Swaps in an antibody Fv against an HxsD-like protein

The target is an HxsD-like protein from a Myxococcales bacterium: MTQLRFHRELYHPEAVAEALSAFAAYAELTRADDDDAIVVEVAPRYPRHARRIVGELQNYALAKTIDRGGAR

The starting Fv, numbered sequentially along each chain, is: VH: QVQLVQSGAEVKKPGASVKVSCRASGYTFNKMAMSWVRQAPGQGLEWMGWIFPKVGTTDYSQKLQGRVTMTTDTSTNTVYMELRTLQSDDTAVYYCAREKFGTSDDDDDEGLDVWGQGTTVTVSS VL: DVVMTQSPLSLPVTLGQPASISCRSSQSLLHSNGNNYLNWFQQGPGQSPRRLIYKASNRASGVPDRFSGSGSGTDFTLKISRVEAEDVGVYYCMQSLESQDTFGGGTKVEIK

Structure prediction before any mutation:
């Protein structure tokens, strides 16, 4: 299980939500936010693809943040 | 029932490209991965790469990196495999195969559980 | 890369008799979750491959119980307890622990 922090200065919250929805098929995702970040516990369903899933989830959230004009 | 139906046979000249389709039905397309595997005449199976259809994420075999592209059309539940700069040793039957994963409960089933019928690609001068 | 080595390359068999195919990996296929990520497939003449065994020893749905898989780590075996005519074809092992899936070279099973 890997913990990811999506810092609110860097990621749009709706972009993160979109990324979590897209990757829910490939990982168990548990969200627990704090003041600075959206915090996600990631448990990939495919052991051999685990590192790729974690990395691509972050890339997807960033790309969607950019599409929305940034974190704000 | 789960089916993977591939596009028909192709004959190509060296240097051309081929794009093979794999249409999925009978399951939730976006919830599983898809691999492509090829088999040259009289040879064994060679894994080419996989795609996560929901997000379009791919990984390719190192041998084919730079020549292969896998894409999806989620509106038609179809995966495409394009192989560029074809040579005679790319002559093979190309298969798509669904990669299943186990659920969190008692279902341990995972792996390449459903295969397409195969698409013969012949590269000849 | 994980190299998968199968033996024998060719296995002539008699109907009703047992058959055994070996697969050896260059690296352990045992994951920290306790599973061995080793698969077995059968490809009949002119057919697509069909999965027989996943995680070293689990039969896929619809696979007859005359097929069994065993082994752990680097050494794995597929057994057919009583060979039937439809069992002819080429059998492949495949590791699925590392992201670059790799197949063994195949074992051709033929009726004598």
């Amino acid at each position: 299980m890997t913990q990811l922090r999506f810092h609110r200065e860097l990621y749009h919250p709706e972009a993160v939500a979109e990324a979590l929805s897209a990757f829910a098929a490939y990982a168990e995702l548990t969200r627990a936010d704090d003041d600075d970040a959206i915090v996600v516990e990631v448990a990939p369903r495919y052991p051999r693809h685990a590192r790729r899933i974690v990395g691509e989830l972050q890339n997807y959230a960033l790309a969607k943040t950019i599409d929305r004009g940034g974190a704000r | 029932q789960v089916q993977l139906v591939q596009s028909g046979a192709e004959v190509k000249k060296p240097g051309a490209s081929v794009k093979v389709s794999c249409r999925a039905s009978g399951y939730t397309f976006n919830k599983m991965a898809m691999s492509w595997v090829r088999q040259a005449p009289g040879q064994g199976l060679e894994w080419m790469g996989w795609i996560f259809p929901k997000v379009g994420t791919t990984d390719y075999s190192q041998k084919l990196q730079g020549r292969v592209t896998m894409t999806t059309d989620t509106s038609t539940n179809t995966v495409y495999m394009e192989l560029r700069t074809l040579q005679s040793d790319d002559t093979a039957v190309y298969y798509c195969a669904r990669e299943k994963f186990g659920t969190s409960d008692d279902d341990d089933d995972e792996g390449l559980d459903v295969w397409g019928q195969g698409t013969t690609v012949t590269v000849s001068s | 890369d994980v190299v998968m080595t199968q033996s024998p390359l060719s296995l002539p068999v008699t109907l009703g008799q047992p058959a055994s195919i070996s697969c050896r990996s260059s690296q352990s296929l045992l994951h920290s979750n306790g599973n061995n990520y080793l698969n077995w497939f059968q490809q009949g003449p002119g057919q697509s491959p069909r999965r027989l065994i996943y995680k070293a020893s689990n039969r896929a749905s619809g696979v007859p119980d005359r097929f069994s898989g065993s082994g752990s780590g680097t050494d794995f075996t597929l057994k057919i307890s009583r060979v039937e005519a439809e069992d002819v074809g080429v059998y492949y092992c495949m590791q699925s622990l590392e992201s670059q899936d790799t197949f063994g070279g195949g074992t051709k099973v033929e009726i004598k």

All structures and binding effects here come from computation, not measurement.

Step 1 swaps heavy-chain N30->M and K54->W with light-chain S96->Q and D101->Y. Benchmarked against the starting design, the variant ranks about equally for predicted binding. The pose shifts. In CDR-H2, heavy-chain W54 gains target F23 but gives up target A22 and a backbone hydrogen bond to target Y26, while heavy-chain M30 keeps its own. In CDR-L3, Q96 and Y101 hydrogen-bond to target R48, whose salt bridge passes from light-chain D101 to heavy-chain E110. Gains and losses may cancel, and the start remains the incumbent.

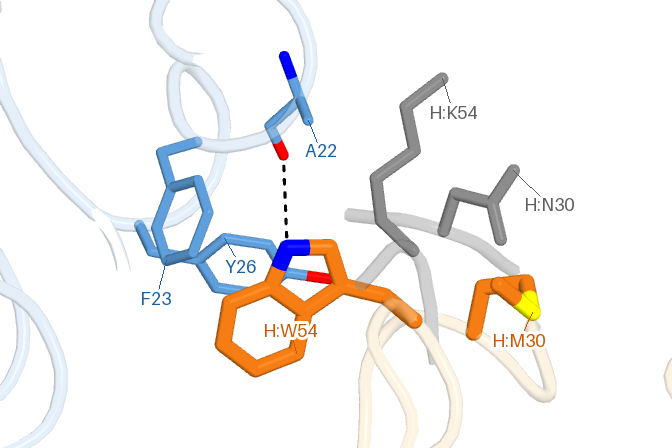
Heavy-chain K54->W and N30->M near target A22, F23 and Y26, with old side chains gray, new ones orange and target residues blue. Here and below, any dashes link polar atoms that lie close in one sampled model; the text goes by what most predictions agree on, which may be fewer bonds.

Step 2 swaps light-chain S99->R. The variant's predicted grip is no tighter or looser than before. Serine and arginine alike only graze target R48, so this CDR-L3 position seems too peripheral for the added charge to matter.

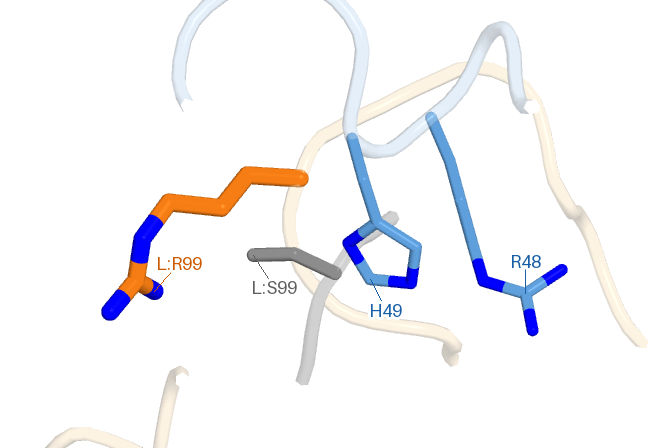
Light-chain S99->R near target R48 and H49.

Step 3 combines heavy-chain V55->F with light-chain Y37->M, S96->N and D101->E. Together they lower predicted affinity. The variant has no reliable pose, so its contacts cannot be read. Heavy-chain V55 normally nestles among target F23, Y26 and Y60, where a phenyl ring might be crowded, but no swap can be singled out.

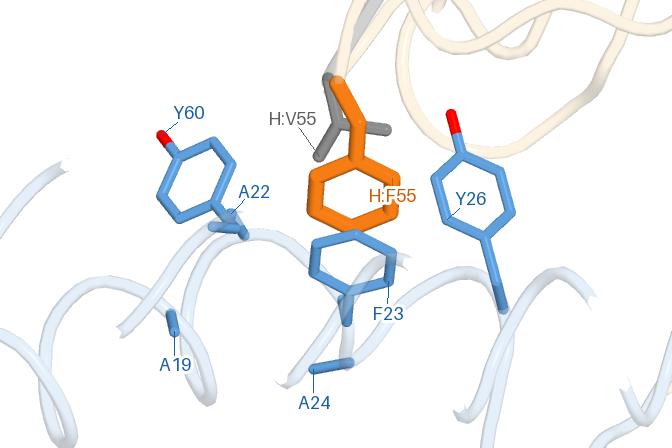
Heavy-chain V55->F near target A22, F23, Y26 and Y60, with the variant laid onto the earlier design's pose.

Step 4 swaps heavy-chain N30->S, D59->K, F101->I and E110->F. With these, the binder is predicted to grip worse. Heavy-chain K59 puts a positive charge beside target R52, where aspartate made a salt bridge, so repulsion is a plausible cause. Heavy-chain S30 and I101 keep their predecessors' contacts, and F110 finds no stable partner.

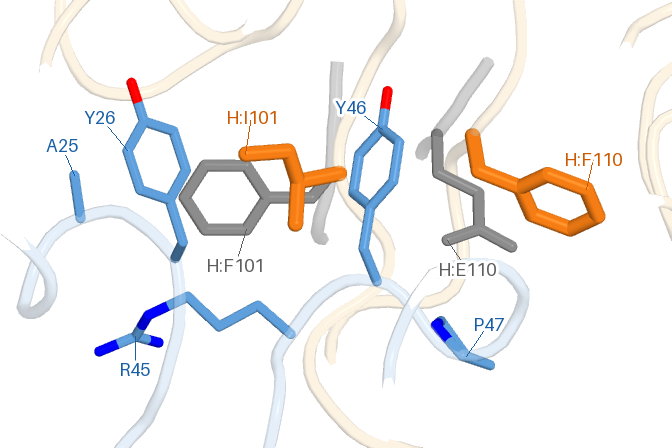
Heavy-chain F101->I and E110->F near target R45, Y46 and P47.

Step 5 pairs heavy-chain T57->I with light-chain L97->Q. The variant ranks level with the incumbent for predicted binding. Heavy-chain I57 still rests against target E56 but loses target R52, while light-chain Q97 gains a hydrogen bond between its backbone and that of target R48. The trade looks even, and neither swap is kept.

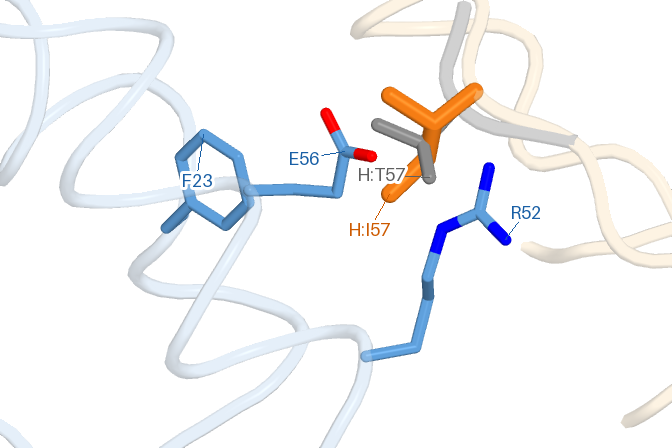
Heavy-chain T57->I near target F23, R52 and E56.

Step 6 swaps light-chain D101->Y alone. The modelled grip is looser than before. Aspartate lay against target R48 in a salt bridge, whereas tyrosine only brushes target R48 and H49. The lost charge pairing probably matters, and the other swaps in step 1 may have compensated for it.

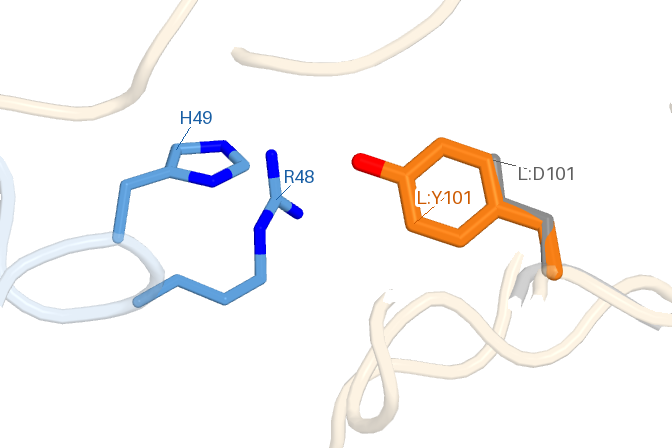
Light-chain D101->Y near target R48 and H49, with the old binder laid onto the new pose.

Step 7 combines heavy-chain W50->L, V55->Y and D59->H with light-chain Y37->D. Predicted affinity falls sharply. No trustworthy pose emerges. The swaps remove the tryptophan against target H49 and R52, the acid paired with target R52 and the ring against target P47, and they enlarge heavy-chain 55. Any of these could contribute.

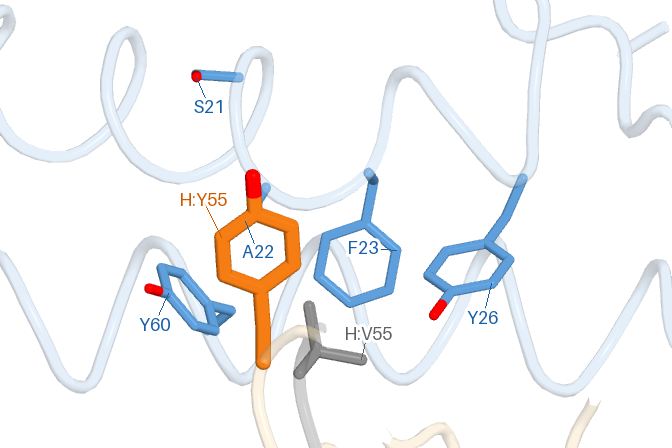
Heavy-chain V55->Y near target A22, F23, Y26 and Y60.

Step 8 swaps heavy-chain T57->K. With lysine, the binder is expected to grip worse. It forms a salt bridge with target E56, but threonine's contact with target R52 disappears, and heavy-chain F52 leaves target H49. A positive charge so near target R52 may cost more than the bridge returns.

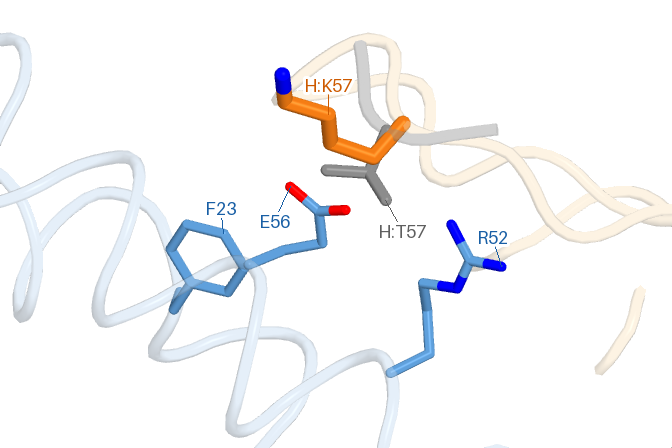
Heavy-chain T57->K near target F23, R52 and E56.

Step 9 pairs heavy-chain F52->L with light-chain Y37->F. The variant ranks far higher than the incumbent for predicted binding. Heavy-chain L52 keeps target Y26 and I53 and releases target H49. Light-chain F37, in CDR-L1, sits against target P47 as tyrosine did. Leucine may fit more easily, or shedding the hydroxyl may suit the nonpolar proline, but the contacts do not explain so large a gain. Both swaps carry forward.

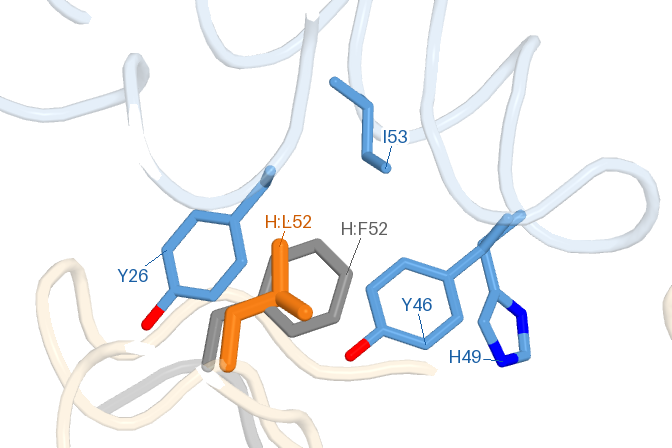
Heavy-chain F52->L near target Y26, Y46, H49 and I53.

Step 10 swaps heavy-chain M32->F, L52->M and T103->S with light-chain D101->L. The predicted grip is about the same. Heavy-chain M52 keeps leucine's partners, and F32 stays marginal. In CDR-H3, S103 adds hydrogen bonds and packing along target P44, R45 and P47, perhaps offsetting the salt bridge to target R48 that light-chain L101 cannot make. The incumbent stays.

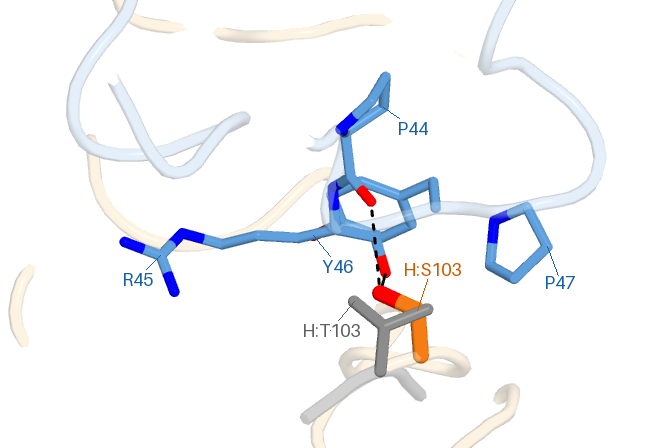
Heavy-chain T103->S near target P44, R45, Y46 and P47.

Step 11 swaps heavy-chain L52->V and K100->I. The pair greatly lowers predicted affinity. The shorter valine touches target Y26 but no longer target I53. Heavy-chain I100 gains a backbone hydrogen bond to target Y46, yet heavy-chain A33 loses its hold on that residue and K54 its bond to target Y26. The loops may seat less well, through either swap.

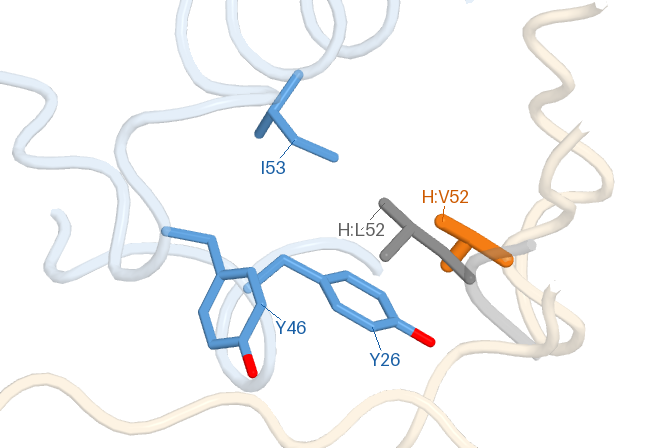
Heavy-chain L52->V near target Y26, Y46 and I53.

Step 12 swaps heavy-chain W50->N. With it, the binder is predicted to grip worse. Tryptophan covered target H49 and R52 and hydrogen-bonded to the histidine, whereas asparagine bonds only to the arginine. Heavy-chain L52 and T57 also engage that arginine, but heavy-chain A33 and E99 lose backbone bonds to target Y46. In this setting, the smaller residue seems to weaken the hold on the target's loop.

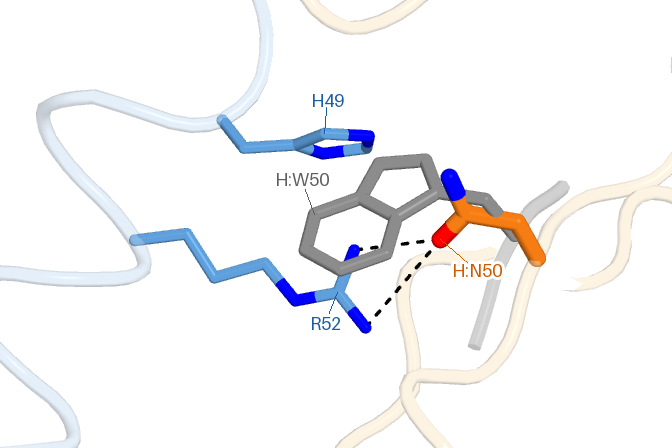
Heavy-chain W50->N near target H49 and R52.

Step 13 swaps heavy-chain W50->S and F101->V. Against the incumbent, the variant ranks lower for predicted binding. Serine hardly reaches target H49, and valine gives up phenylalanine's close contact with target R45 and Y46. Heavy-chain A33 and E99 again lose bonds to target Y46, and new CDR-H3 contacts apparently fail to compensate.

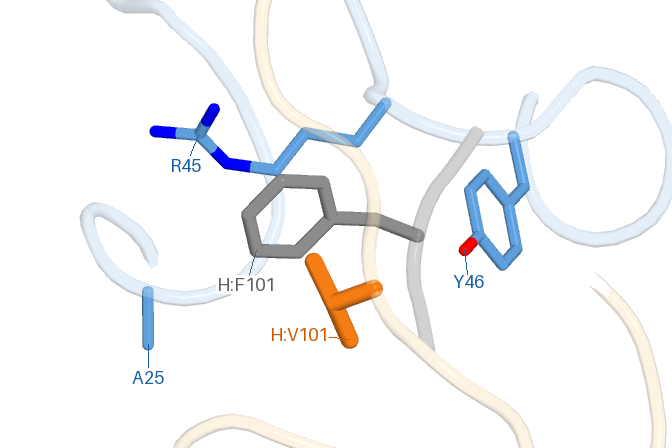
Heavy-chain F101->V near target A25, R45 and Y46.

Step 14 swaps heavy-chain L52->I and F101->L. The modelled grip is much looser than before. Heavy-chain I52 loses target I53, as valine did, hinting that branching next to the backbone fits poorly here. Heavy-chain L101 also trades target R45 for Y26, and heavy-chain A33 loses its bond to target Y46, so the cause stays uncertain.

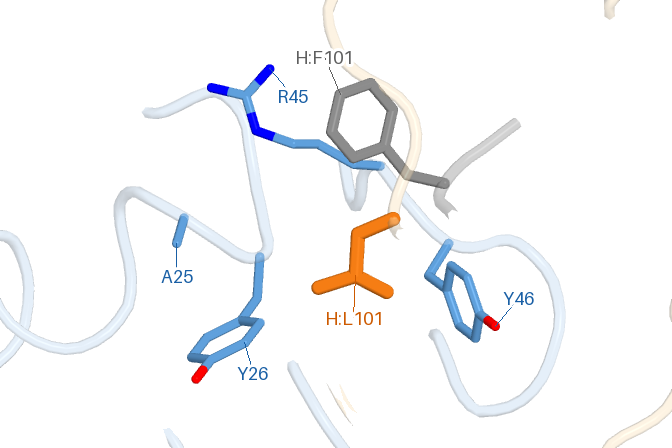
Heavy-chain F101->L near target A25, Y26, R45 and Y46.

Step 15 swaps heavy-chain F101->P. This raises predicted affinity. Proline keeps phenylalanine's contacts with target R45 and Y46, and light-chain T102 now meets target R48. Because proline restricts the backbone, it may hold CDR-H3 in a shape suited to the target's loop. The swap joins the incumbent.

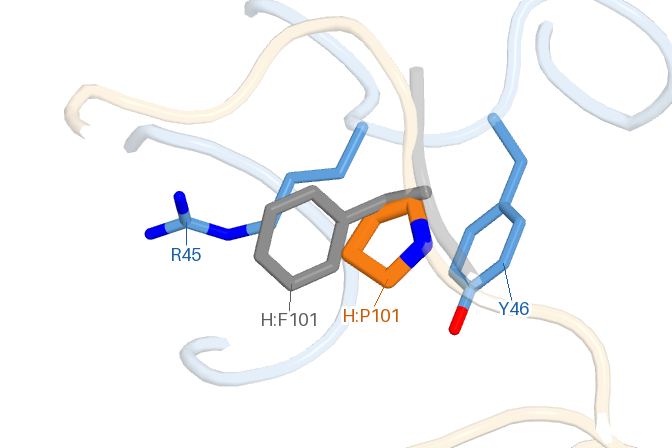
Heavy-chain F101->P near target R45 and Y46.

Step 16 swaps heavy-chain W50->N, V55->T, T57->N and K100->Y. With these, the binder is predicted to grip better. Heavy-chain N50 now hydrogen-bonds to target H49 as well as R52, and heavy-chain N57 bonds to target R52 and E56. Heavy-chain T55 keeps target A22, F23 and Y60 but drops Y26, while heavy-chain Y100 stays marginal. Heavy-chain L52 trades target I53 for R52. Amides both donate and accept hydrogen bonds, so a shared polar network may explain why W50->N fares differently than in step 12. All four swaps carry forward.

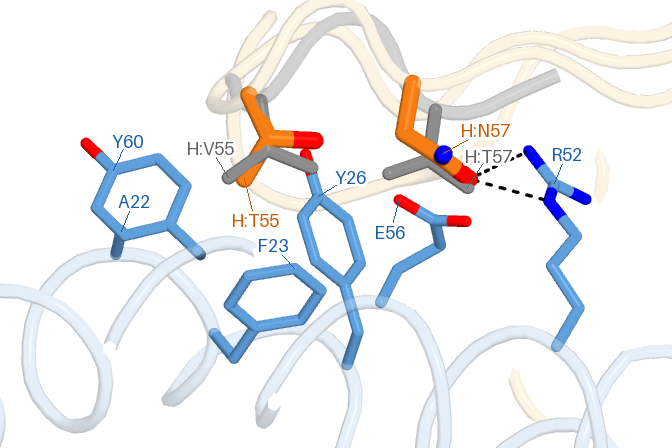
Heavy-chain V55->T and T57->N near target A22, F23, Y26, R52, E56 and Y60.

Step 17 swaps light-chain F37->M. The variant ranks below the incumbent for predicted binding. Methionine still touches target P47, but heavy-chain W47 and light-chain L97 lose target R48, even as light-chain D101 regains its salt bridge there. A flat ring probably supports the proline and its neighbor better than a flexible chain does.

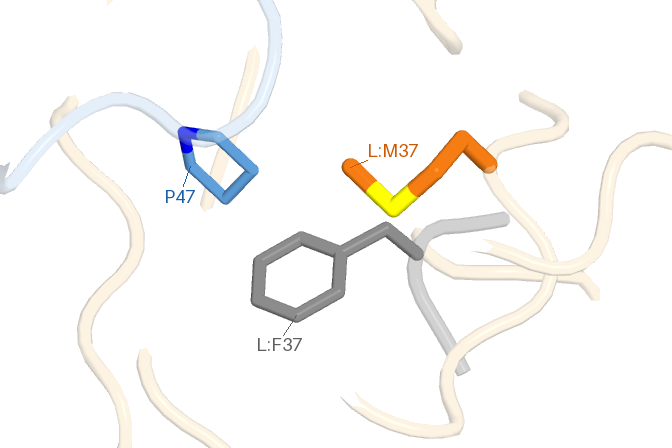
Light-chain F37->M near target P47.

Step 18 swaps heavy-chain N57->W. The predicted grip is far looser than before. Tryptophan lies against target R52 and E56 without asparagine's hydrogen bonds. Heavy-chain N50 and L52 also lose target R52, although heavy-chain D59 forms a salt bridge with it. The bulky ring appears to break up the polar network.

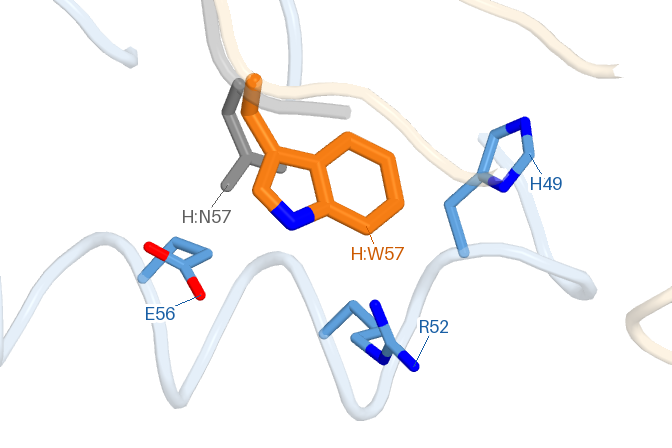
Heavy-chain N57->W near target H49, R52 and E56.

The best design is the step 16 incumbent, predicted to bind far better than the start and with a confidently modelled interface. It carries heavy-chain W50->N, F52->L, V55->T, T57->N, K100->Y and F101->P, plus light-chain Y37->F: VH: QVQLVQSGAEVKKPGASVKVSCRASGYTFNKMAMSWVRQAPGQGLEWMGNILPKTGNTDYSQKLQGRVTMTTDTSTNTVYMELRTLQSDDTAVYYCAREYPGTSDDDDDEGLDVWGQGTTVTVSS VL: DVVMTQSPLSLPVTLGQPASISCRSSQSLLHSNGNNFLNWFQQGPGQSPRRLIYKASNRASGVPDRFSGSGSGTDFTLKISRVEAEDVGVYYCMQSLESQDTFGGGTKVEIK

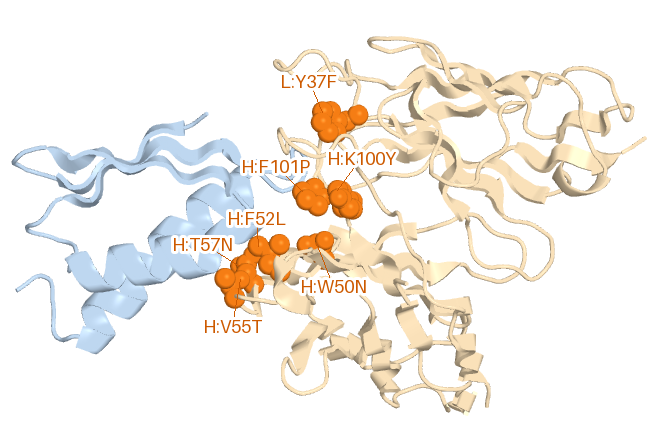
The final complex, with the target pale blue, the binder pale orange and side chains that differ from the start as orange spheres.

The predictions favor a binder that holds both the target's R45 to H49 loop and the adjacent helices. On the loop, they favor proline at heavy-chain 101 against target R45 and Y46, an aromatic ring at light-chain 37 against target P47, and an acid, heavy-chain E99, paired with target R48. Backbone hydrogen bonds from heavy-chain A33 and E99 to target Y46 look worth preserving.

On the helices, they favor leucine at heavy-chain 52 against target Y26, a small side chain at heavy-chain 55 among target A22, F23 and Y60, and asparagines at heavy-chain 50 and 57 bonding to target H49, R52 and E56.

They disfavor lysine near target R52, tryptophan at heavy-chain 57, and lone swaps of heavy-chain W50 to asparagine or light-chain D101 to tyrosine. Valine or isoleucine at heavy-chain 52 and aromatics at heavy-chain 55 also look unfavorable, though these appear only alongside other swaps.